Mutations in a minibinder against a Bacteroidota cytochrome c domain-containing protein

The target was a cytochrome c domain-containing protein from Bacteroidota, possibly a single domain of it.

Target sequence: MRFIIIVLCGILIFSSCRNKSKQKNDTVSDNMFMAEVSRVYGFKCAICHGKEGVSVIKTAPNLTESQMTLEERIAIIKYGKTSMPPQKDVLDAKTIKGLALYIERFK

Starting binder sequence: SLREEMRRVLEQIEDPELAEDFERYHEKRTKGMSEEDRMKVLQAMKERMQSEGNPEEMRRMMRQ

Folding the sequences together gives this model.
């Protein structure tokens, strides 16, 4: 009687402990990452494209009117265009994708 | 007027290394622009600096 109860409690404890290492780190990481992306946008993009995507200078298009797909925007940020400098040698690919996603908010 | 405004902005920066980085970054980012556009970028950079609370983040971003 006593030994069977102890064994059953041990099994249940193992089952309960196994499943709760979920997802909180991903949400906190995503928030911290998007804060960094916002900071990068402010330093590197907004000085020409504006804090809200409304261009500061003539040669930078308004981002509020963009019809680009996400993939097209990633490519333009990565490789640059005309007077817009490329970012692939300065920013990692994750940050470039984050910027492309961040810019979607201005539409 | 751009030279005068740059001087006024740089005087507000206590750290001389940060001031040097700010001026270098502005020149790098505005190369080939008209004086009008260079002034507009300077004002946008000034506003960004005033809103940024961490000077080491500013230097990190400006050194690239």
């Amino acid at each position: 009687m006593r030994f069977i109860i102890i064994v059953l409690c041990g099994i249940l404890i193992f089952s309960s402990c196994r499943n709760k290492s979920k997802q909180k780190n991903d949400t906190v990481s995503d928030n911290m990452f998007m804060a960094e992306v916002s900071r990068v946008y402010g330093f590197k993009c907004a000085i020409c494209h504006g804090k809200e995507g409304v261009s500061v200078i003539k040669t930078a298009p308004n981002l509020t009117e963009s019809q680009m797909t996400l993939e097209e925007r990633i490519a333009i940020i990565k490789y640059g265009k005309t007077s817009m400098p490329p970012q692939k040698d300065v920013l990692d690919a994750k940050t470039i994708k984050g910027l492309a996603l961040y810019i979607e908010r201005f539409k | 007027s751009l030279r005068e405004e740059m001087r006024r902005v740089l005087e507000q920066i206590e750290d001389p290394e940060l001031a040097e980085d700010f001026e270098r970054y502005h020149e790098k980012r505005t190369k080939g622009m008209s004086e009008e556009d260079r002034m507009k970028v300077l004002q946008a950079m000034k506003e960004r600096m005033q809103s940024e609370g961490n000077p080491e983040e500013m230097r990190r971003m400006m050194r690239q």

All structures and binding outcomes reported here were computed, and none was measured.

The M45K variant was predicted to bind far more loosely than the starting design. Binder Met45, in helix 3, had rested against target Ile47, and with lysine there the complex could not be modelled reliably. A charge was probably poorly tolerated beside this hydrophobic side chain.

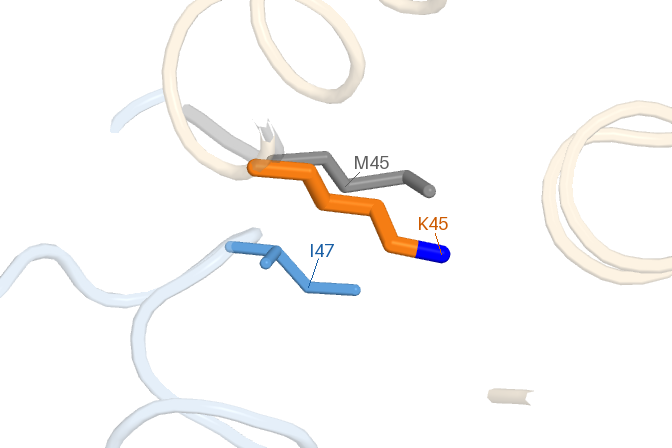
M45K laid onto the earlier design's pose near target Ile47, with the old side chain gray, the new one orange and target residues blue. Each close-up shows one of several predicted models, with close polar atoms joined by dashes; the text follows the consensus of the predictions, so the two can differ.

Y25F appeared to have no effect on predicted binding. Binder Tyr25, in helix 2, had hydrogen-bonded to the backbone of target Phe43. Phenylalanine, lacking the hydroxyl, lay against target Lys44 and Ile47 instead, which may have offset the loss. The starting design remained the running best.

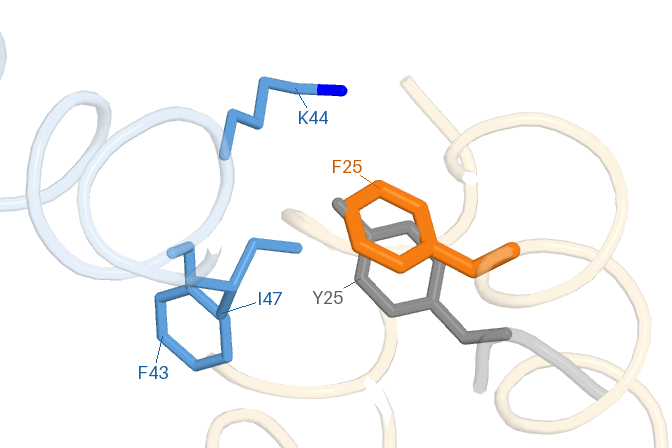
Y25F with target Phe43, Lys44 and Ile47.

Set against the running best, the K40R variant was indistinguishable in modelled binding. Both long, basic side chains reached from helix 3 to target Val56. Binder Arg29 lost touch with target Pro85 at no evident net cost.

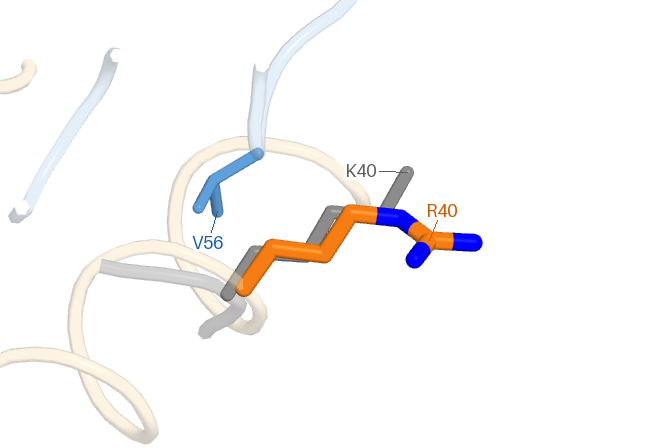
K40R with target Val56.

The E57D variant was predicted to be on par with the running best. Binder Glu57, in helix 4, had sat near the like charge of target Glu36, whereas the shorter aspartate only grazed target Arg39. Any repulsion relieved was apparently minor.

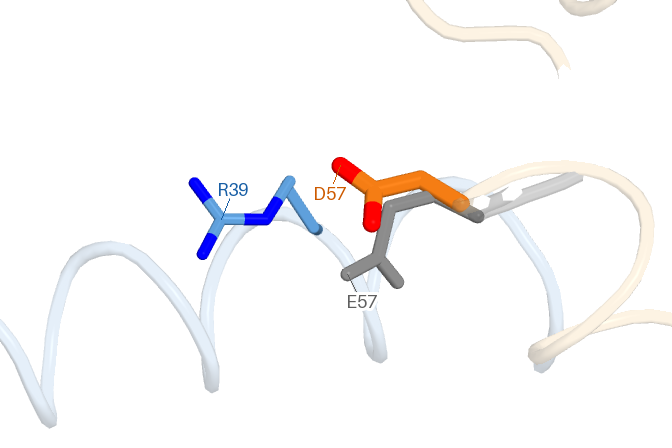
E57D with target Arg39.

D37I appeared to impair predicted binding severely. Binder Asp37, in helix 3, had leaned on target Ile57, and the variant yielded no dependable binding arrangement. That contact did not explain the loss, although a β-branched, nonpolar residue may have fitted poorly there.

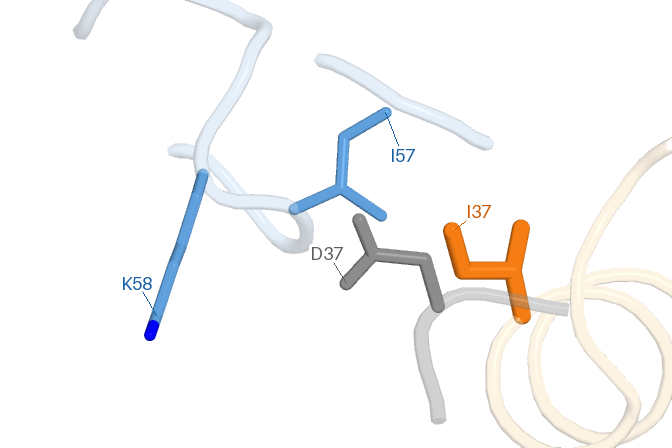
D37I with target Ile57 and Lys58.

When M45S was compared with the running best, computed binding was about equal. Serine retained only a trace of the methionine's contact with target Ile47. That contact thus seemed dispensable, suggesting that lysine had failed by introducing a charge.

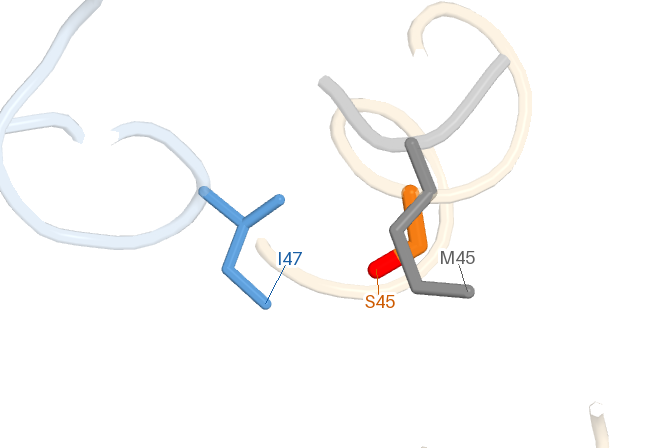
M45S with target Ile47.

The S51E variant was predicted to bind more tightly and became the running best. Binder Ser51, in helix 3, had made no lasting contact with the target. The longer, acidic glutamate formed a salt bridge with target Lys51, the likely source of the gain.

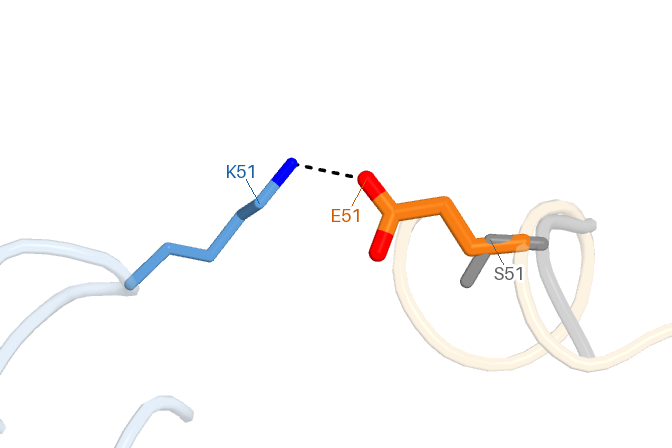
S51E with target Lys51.

D37M and R60P together appeared to weaken predicted binding greatly. Binder Asp37 had touched target Ile57, and Arg60, in helix 4, had formed a salt bridge with target Glu36, but the double variant could not be placed with confidence. Proline removes the charge and tends to break helices, though neither mutation could be blamed alone.

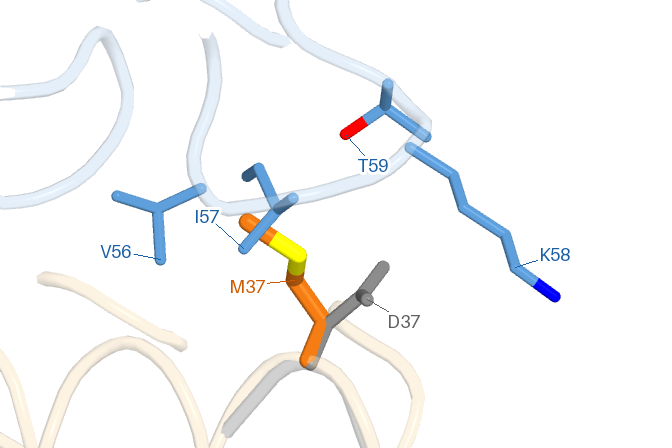
D37M laid onto the earlier design's pose, with target Val56, Ile57, Lys58 and Thr59.

Measured against the running best by prediction alone, V41I bound equally well. Binder Val41, in helix 3, had contacted target Ile47, and isoleucine also reached target Cys48 and Ile57. A salt bridge between binder Glu36 and target Lys58 disappeared, perhaps cancelling the benefit.

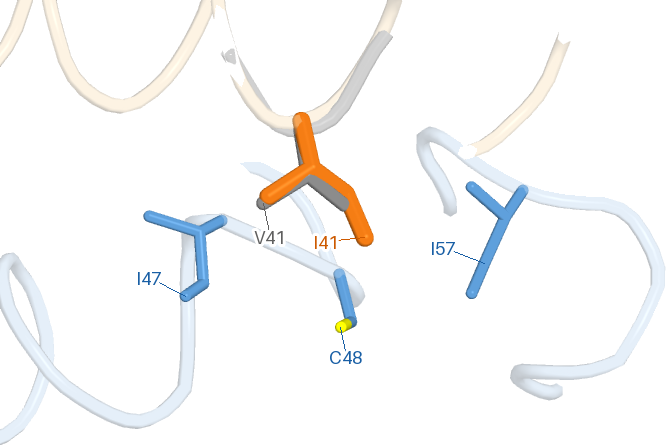
V41I with target Ile47, Cys48 and Ile57.

The A44S variant was expected to bind about as tightly as the running best. Serine kept the alanine's contact from helix 3 to target Ile47 and added a hydrogen bond to the backbone of target Ala46. The bridge from binder Glu36 to target Lys58 was again lost.

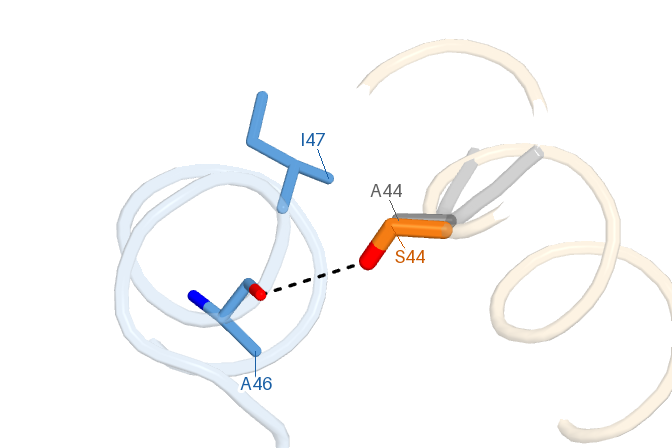
A44S with target Ala46 and Ile47.

R60M appeared to impair modelled binding. The uncharged methionine could not replace the salt bridge from binder Arg60 to target Glu36 and found no steady partner, suggesting that the charge pair mattered.

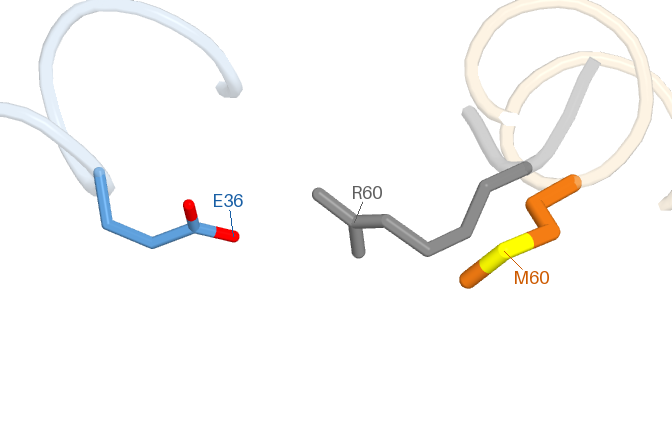
R60M with target Glu36.

Set beside the running best, E36D was indistinguishable in predicted binding. Shortening this acidic residue in binder helix 3 broke its salt bridge with target Lys58, while binder Gln64 gained a backbone hydrogen bond to target Lys44. The bridge was either minor or compensated for.

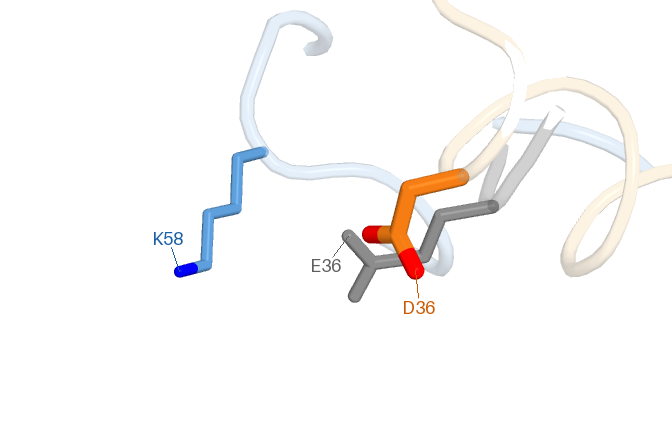
E36D with target Lys58.

The M58S variant was predicted to bind far more tightly and became the running best, retaining S51E. Methionine and serine both touched target Phe43 from helix 4, so the contacts did not explain the gain. The smaller residue may have let the helix settle more closely.

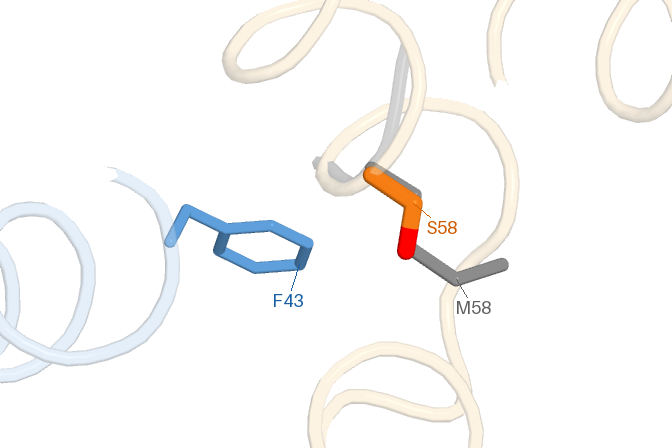
M58S with target Phe43.

Q64E appeared to reduce predicted binding. Gln64, at the binder's C-terminus, had lain against target Lys44 and Val90, whereas glutamate merely brushed Val90. A charged side chain may have preferred solvent to that surface.

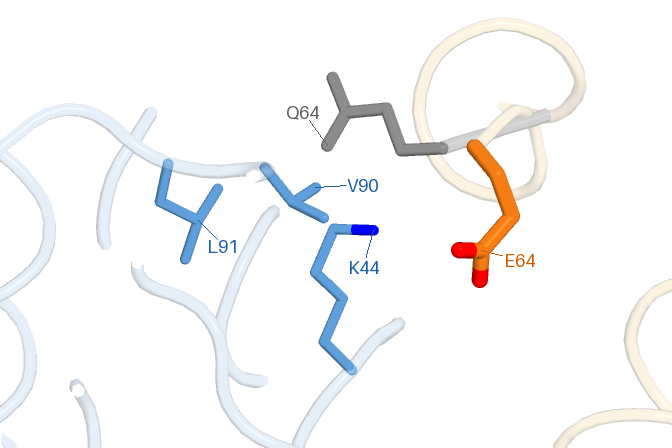
Q64E with target Lys44, Val90 and Leu91.

Compared with the running best, M61W was far inferior in computed binding. Binder Met61, in helix 4, had nestled against target Arg39, Val40 and Phe43, and tryptophan traded Arg39 for Lys44. Binder Met62 lost target Phe43 and binder Gln64 lost target Val90, while binder Arg60 left the like charge of Arg39. The bulky ring probably displaced the end of the helix.

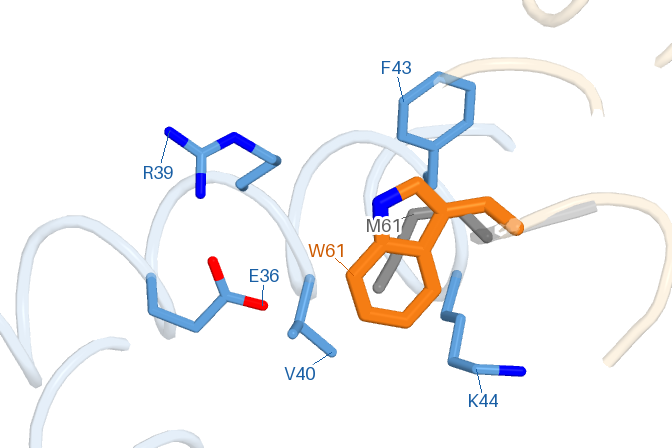
M61W with target Glu36, Arg39, Val40, Phe43 and Lys44.

The variant combining Y25H and R29M, both in helix 2, was predicted to bind more tightly and became the running best. Histidine kept the tyrosine's hydrogen bond to the target Phe43 backbone but gave up contact with target Ile47. Binder Arg29 had touched Ile47 and hydrogen-bonded to the target Lys44 backbone, whereas methionine lay across Lys44, Ile47 and Pro85. A nonpolar chain may have suited that patch better, but the two effects could not be separated.

Elsewhere in this variant, binder Asp37 gained a hydrogen bond to target Thr59, binder Lys40 reached target Ile57, and binder Lys28 approached the like charge of target Lys44. Binder Glu52 lost a salt bridge with target Arg39, and binder Gln64 stopped resting against target Lys44 and Val90.

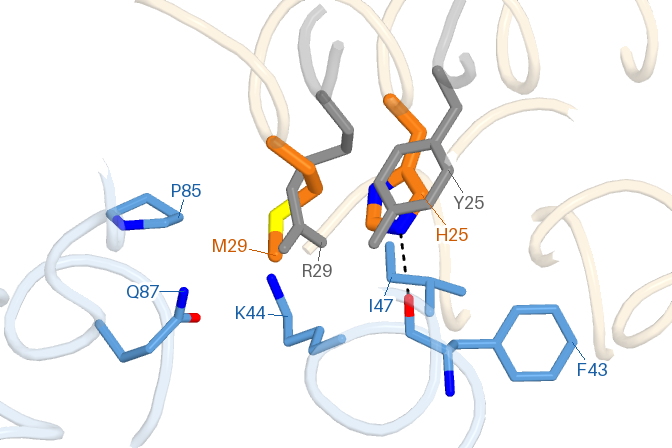
R29M and Y25H with target Phe43, Lys44, Ile47, Pro85 and Gln87.

M61I appeared to leave predicted binding unchanged. Isoleucine preserved the contacts with target Arg39, Val40 and Phe43, although binder Glu57 came near the like charge of target Glu36. The site seemed to accept nonpolar residues of about methionine's size.

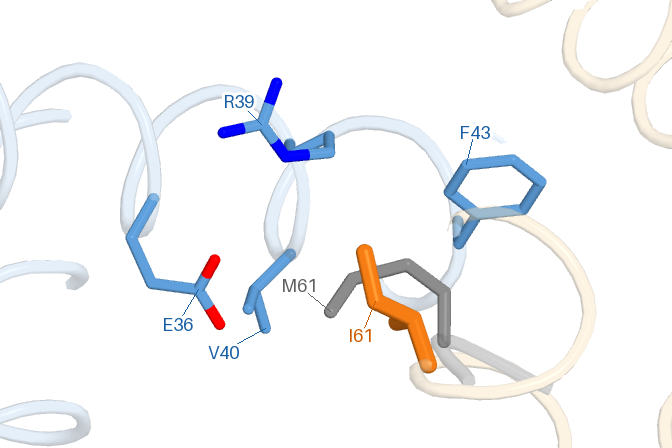
M61I with target Glu36, Arg39, Val40 and Phe43.

Against the running best, R60L was inferior in modelled binding. Leucine, like methionine before it, made no stable target contact. The salt bridge from binder Arg60 to target Glu36 apparently outweighed any repulsion from nearby target Arg39.

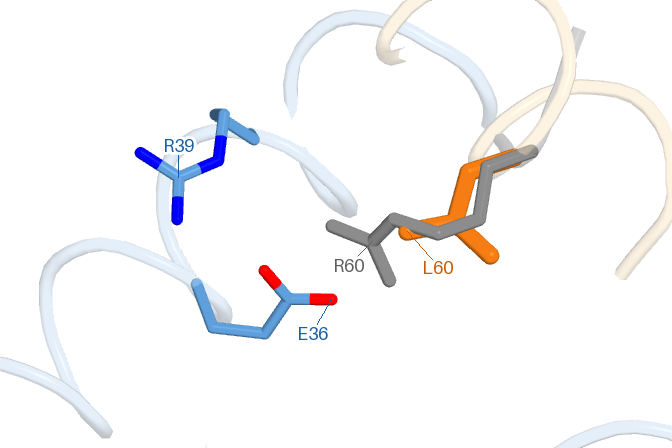
R60L with target Glu36 and Arg39.

The best design overall carried Y25H, R29M, S51E and M58S. It was predicted to bind far better than the starting design, with a confidently modelled interface.

Final binder sequence: SLREEMRRVLEQIEDPELAEDFERHHEKMTKGMSEEDRMKVLQAMKERMQEEGNPEESRRMMRQ

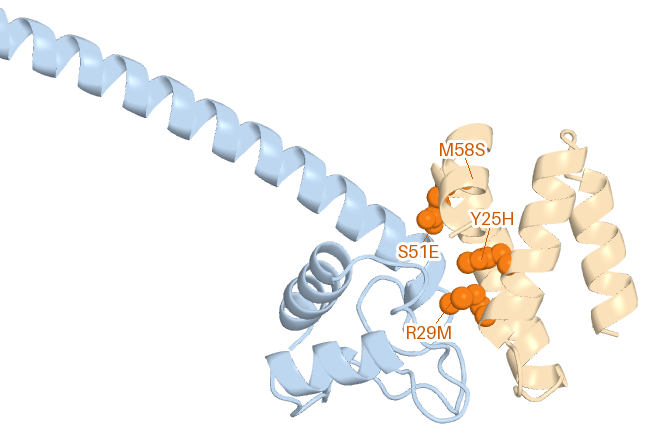
The final complex, with the target pale blue, the binder pale orange and side chains that differ from the start as orange spheres.

The predictions favored a binder that covered target Phe43 and Ile47 without crowding them. Around Phe43, they favored a small serine at binder position 58 and a medium-sized nonpolar residue at 61, with binder Arg48, Glu52 and Met62 also in contact. Around Ile47, they accepted valine or isoleucine at binder position 41, alanine or serine at 44, and methionine or serine at 45. In helix 2, His25 and Met29 were favored as a pair.

The predictions also favored complementary charges, with binder Glu51 facing target Lys51 and binder Arg60 facing target Glu36, and the retention of binder Asp37 beside target Ile57 and Thr59. They disfavored lysine at binder position 45, isoleucine at 37, tryptophan at 61, glutamate at 64 and nonpolar replacements for Arg60.